The target was an acyl-CoA thioesterase from Verrucomicrobiota, possibly a single domain of the protein. Its site comprised a β-strand, a neighboring helix and nearby loops, and the binder was a nanobody. All structures and binding effects described here were computed, and none was checked by experiment.

Target sequence: MRDQPRGELVIQTIAMPKDTNANGDIFGGWVTSQMDLGSGILAAKTAHARVVTVAMEGMSFLEPVRVGDTVSCYARVEKIGRTSMTIPVEVWVTRHMTGEERRVTHGVFTLVAVDESGSPNLERRTNDRVRMKRPLQRFSASTI

Starting nanobody: EVQLVESGGGLVQAGGSLRLSCVASGITSDLYRMAWYRQPPGNERDWVATIYRGYTFYADSVKGRFTVSRDNAKNTLYLQMNSLEPEDTATYYCWDFQRIIWGQGTLVTVSS

Numbering runs sequentially along each chain, without an antibody scheme. Each variant was compared with the template, the best design up to that point.

## Variant 1

Leucine in place of Phe97 and valine in place of Ile100, both in CDR3, were predicted to be deleterious. Phe97 had rested against target Thr53, Val54 and Met56, whereas leucine only grazed the first two. Valine lost the contact with target Gly29. The smaller side chains probably filled the interface less well.

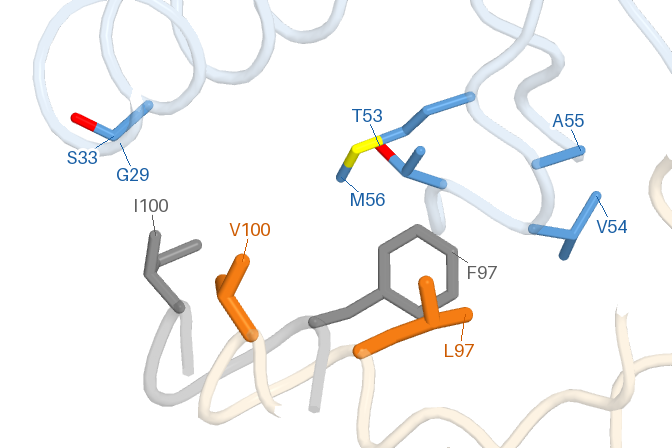
Leu97 and Val100 near target Gly29, Thr53, Val54 and Met56, with old side chains gray, new ones orange and target residues blue. Throughout, dashed lines are the polar contacts of just the one model drawn; the text counts only contacts that most of the models share.

## Variant 2

Serine in place of Thr50 (CDR2), with methionine in place of Phe97, was computed to be unfavorable. Serine kept the hydrogen bond to the target's Val54 backbone but, lacking a methyl group, lost the packing there. Methionine no longer reached target Met56.

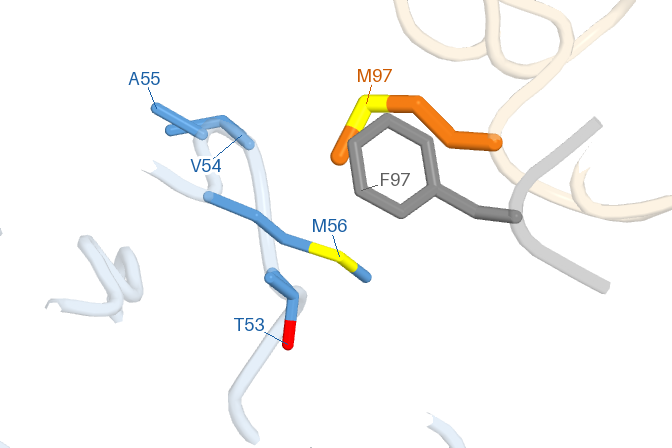
Methionine in place of Phe97, beside target Thr53 to Met56.

## Variant 3

In CDR2, glutamine in place of Tyr52 and methionine in place of Tyr55 were predicted to be strongly deleterious. Glutamine retained target Val52 but lost Val114 and a hydrogen bond to the Gly118 backbone. Methionine exchanged target Ser119 and Pro120 for Val52 and Gly118. The nanobody moved, and its Arg53 lost hydrogen bonds to this loop.

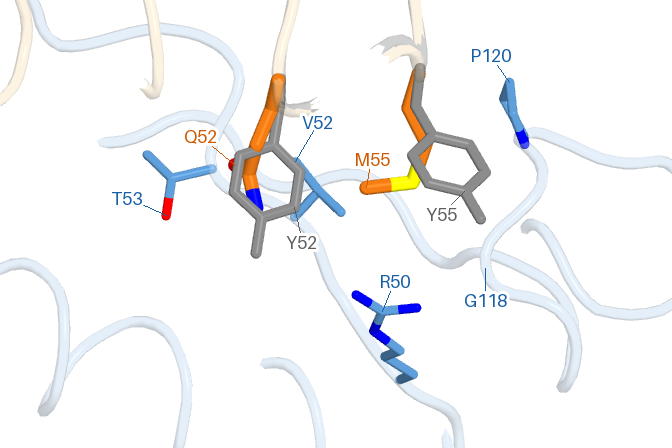
Gln52 and Met55 near target Val52, Gly118 and Pro120, with the old binder superimposed on the new pose.

## Variant 4

Aspartate in place of both Arg53 and Tyr55 was computed to be highly unfavorable, and no reliable binding mode emerged. Arg53 had hydrogen-bonded to the backbone of target Ser117 and Gly118. Aspartate cannot donate such bonds, and would probably replace the tyrosine's packing poorly.

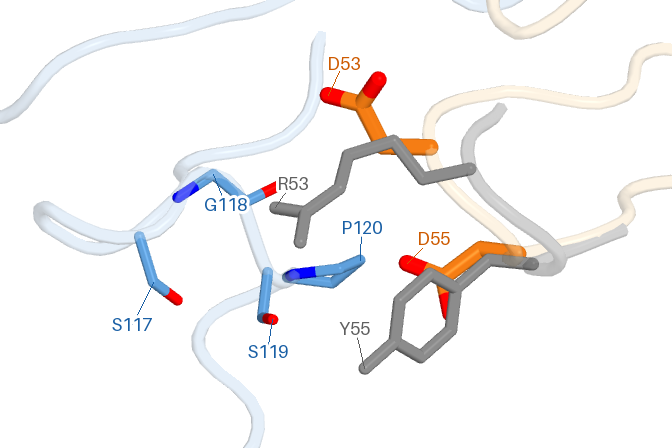
Asp53 and Asp55 beside target Ser117 to Pro120, with the variant superimposed on the earlier pose.

## Variant 5

Serine in place of Tyr52 and lysine in place of Arg53 were predicted to be deleterious. Serine, apparently too short, kept none of the tyrosine's contacts. Lysine bonded to target Ser117 but not Gly118, and the binder shifted.

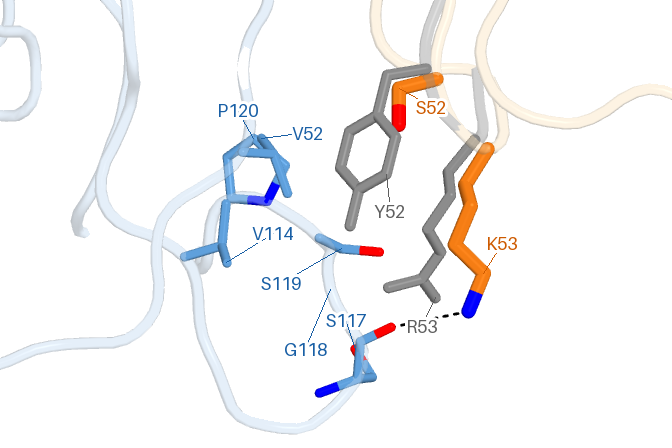
Ser52 and Lys53 near target Val52, Val114 and Ser117 to Pro120.

## Variant 6

Isoleucine in place of Arg33 (CDR1), with serine in place of Phe97, was computed to be very unfavorable. The complex could not be modeled with confidence. Isoleucine could not reproduce the arginine's hydrogen bond to the target Thr53 backbone, and serine offered little nonpolar surface.

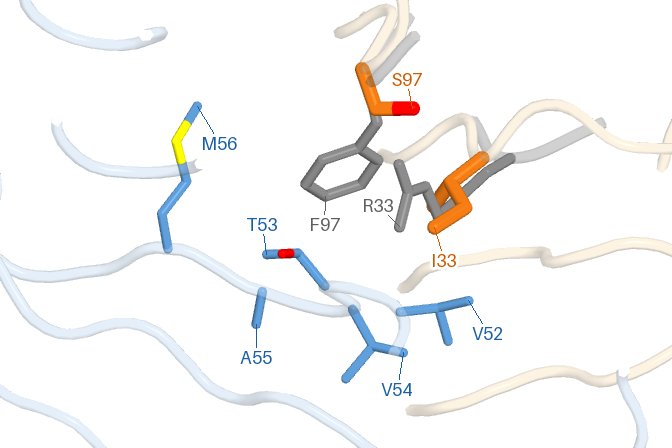
Ile33 and Ser97 near target Val52 to Met56.

## Variant 7

The prediction for glycine in place of Arg53 and arginine in place of Phe57, both in CDR2, was deleterious. Glycine made no lasting contact. Phe57 had covered target Val54 and Val112, a nonpolar patch probably ill suited to a charge, and arginine merely brushed Val54, Ser84 and Thr110.

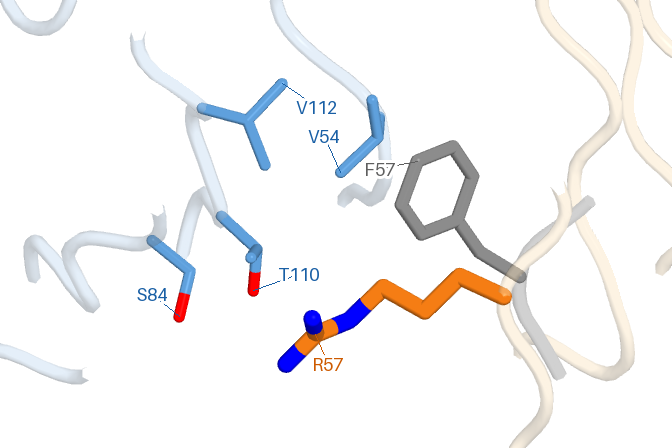
Arginine in place of Phe57, near target Val54, Ser84, Thr110 and Val112.

## Variant 8

Leucine in place of Phe57 and alanine in place of Phe97 were predicted to be strongly deleterious. The binder's placement became uncertain, perhaps because both rings bordering target Val54 were gone.

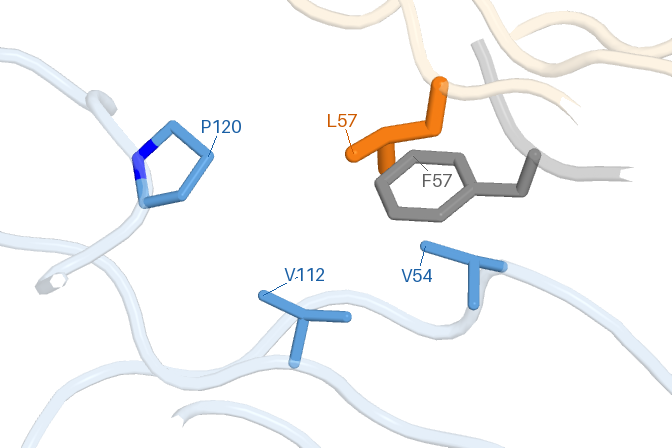
Leucine in place of Phe57, near target Val54, Val112 and Pro120.

## Variant 9

Leucine in place of Arg33, with methionine in place of Phe97, was computed to be unfavorable. Leucine still touched target Val52 but could not hydrogen-bond to Thr53, and methionine again missed target Met56.

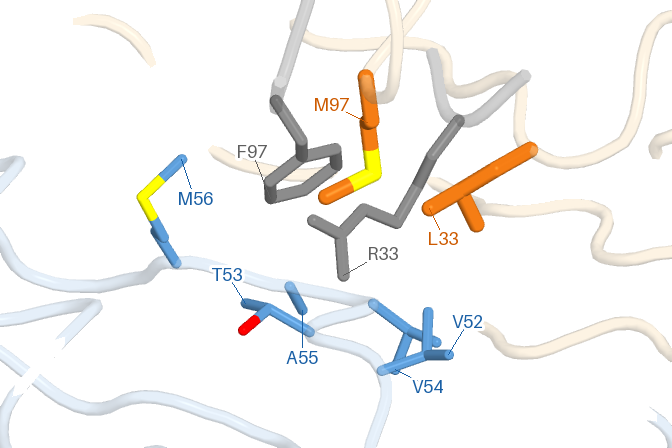
Leu33 and Met97 beside target Val52 to Met56.

## Variant 10

Glutamine in place of Tyr52 and serine in place of Phe57 were predicted to be severely deleterious. No dependable complex was obtained. Polar side chains were presumably poor substitutes for rings that had covered the target's valines.

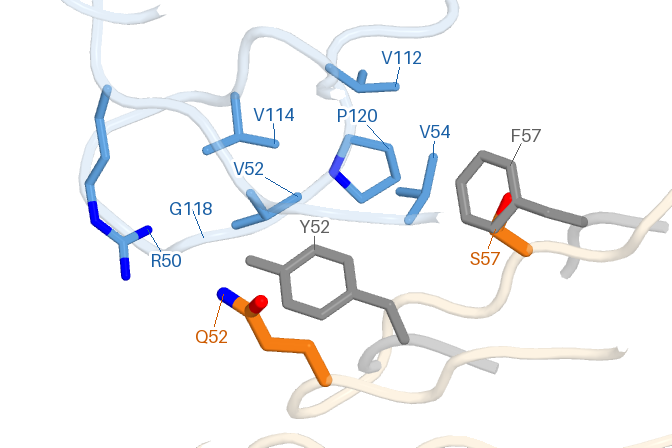
Gln52 and Ser57 near target Val52, Val54, Val112 and Val114.

## Variant 11

Lysine in place of Arg33, with leucine in place of Phe57, was computed to be highly unfavorable. The binding mode was unresolved, so contacts could not explain the result. Lysine preserved the charge, which cast some suspicion on the lost ring.

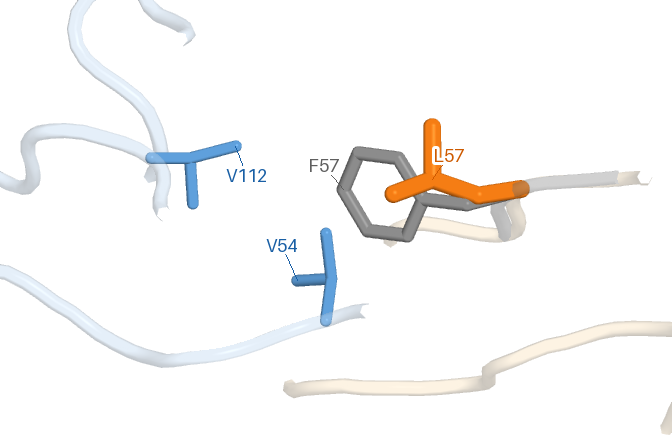
Leu57 beside target Val54 and Val112, with the variant superimposed on the earlier pose.

## Variant 12

Glycine in place of Arg33 and tyrosine in place of Phe97 were predicted to be beneficial. Glycine gave up the arginine's contacts. Tyrosine, however, preserved the ring's packing and added hydrogen bonds to the backbone of target Val54 and Ala55, which may have outweighed that loss. This variant became the template.

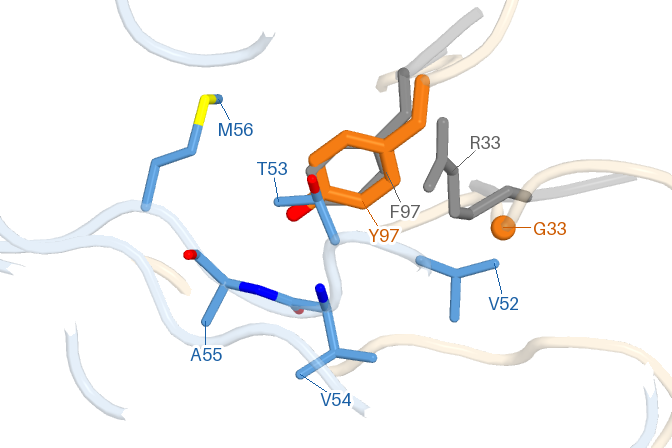
Gly33 and Tyr97 beside target Val52 to Met56.

## Variant 13

Phenylalanine in place of Tyr52, with leucine in place of Phe57, was computed to be very unfavorable. No trustworthy pose was found. The hydroxyl at 52 may have mattered, but Leu57 had now accompanied a large predicted loss with each of three different partner mutations.

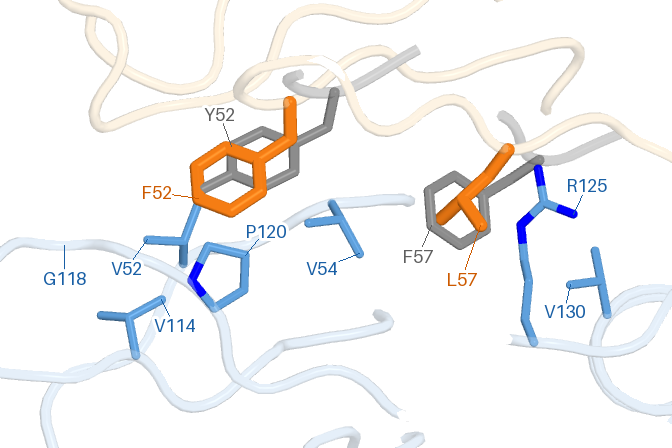
Phe52 and Leu57 near target Val52, Val54, Val114 and Gly118.

## Variant 14

Lysine in place of Gly33 and tyrosine in place of Ile100 were predicted to be beneficial. Lysine lay against target Val52 and Thr53 and restored the bond to the Thr53 backbone. Ile100 had touched only target Ser33, whereas tyrosine spanned Gly29, Ser33 and Asp36 on the helix, hydrogen-bonding to the aspartate. The binder shifted, and its Tyr52 lost the bond to target Gly118. Both mutations were carried into the new template.

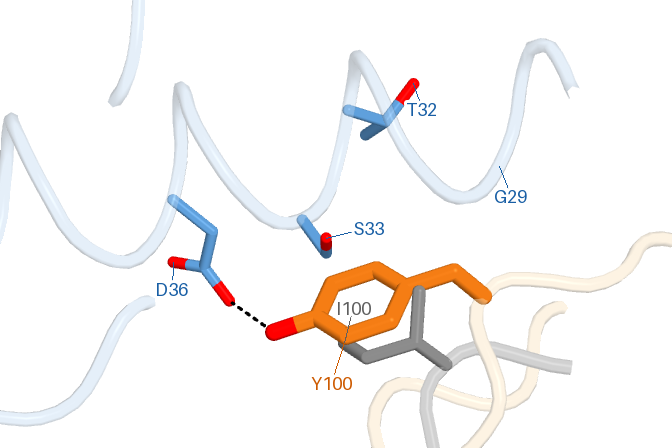
Tyrosine in place of Ile100, beside target Gly29, Thr32, Ser33 and Asp36.

## Variant 15

Asparagine in place of Lys33 and isoleucine in place of Tyr100 were computed to be unfavorable. Asparagine kept the bond to target Thr53 without the lysine's packing. Isoleucine only skimmed target Ser33 and could not bond to Asp36. The pose changed and the template was retained.

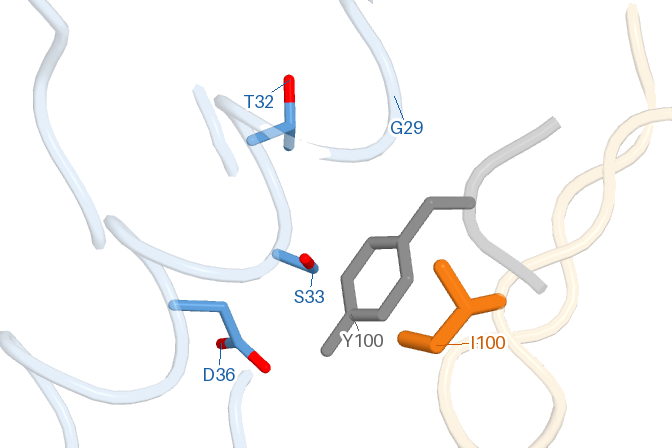
Isoleucine in place of Tyr100, beside target Gly29, Thr32, Ser33 and Asp36.

## Variant 16

Threonine in place of Tyr55 and phenylalanine in place of Tyr97 were predicted to be beneficial. Threonine traded the tyrosine's loop packing and bond to target Ser117 for a hydrogen bond to the Gly118 backbone. In the template, Tyr97 had contacted only target Thr53, while phenylalanine also reached Val54 and Ala55. The hydroxyl may have become dispensable after the earlier shift. Both mutations were kept.

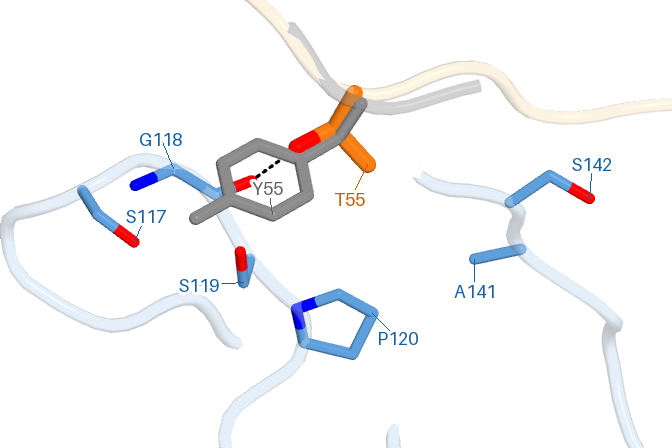
Threonine in place of Tyr55, near target Ser117 to Pro120.

## What the predictions favor

Variant 16 was the best overall, with a confidently modeled interface and a large predicted improvement over the start. It differed from the starting nanobody by Lys33, Thr55 and Tyr100.

Final nanobody: EVQLVESGGGLVQAGGSLRLSCVASGITSDLYKMAWYRQPPGNERDWVATIYRGTTFYADSVKGRFTVSRDNAKNTLYLQMNSLEPEDTATYYCWDFQRYIWGQGTLVTVSS

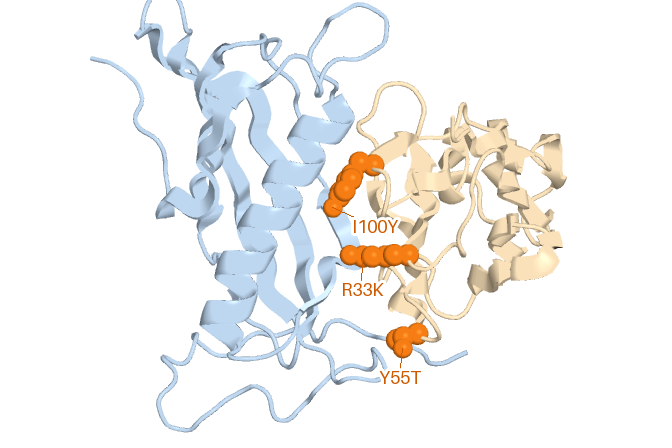
The final complex, with the target pale blue, the binder pale orange and side chains that differ from the start as orange spheres.

The target strand from Val52 to Glu57 was the center of the modeled interface. The binder's Lys33, Tyr37, Trp47 and Thr50 hydrogen-bonded to its backbone, while Trp95 and Trp102 lay against target Met56.

Because mutations came in pairs, individual preferences remain inferences. The predictions favored aromatic rings around this strand: tyrosine at binder position 52, phenylalanine at 57, and either at 97. They also favored tyrosine at 100, reaching target Asp36, and a long hydrogen-bond donor at 33, although glycine was tolerated alongside Tyr97. At 55, a small threonine bonded to the target loop sufficed.

The predictions argued against aliphatic or polar replacements for the rings at 52, 57 and 97, and against paired aspartates at 53 and 55. Binder Arg53 ended near the like-charged target Arg50, a possible liability, but no variant that replaced it was computed to be favorable.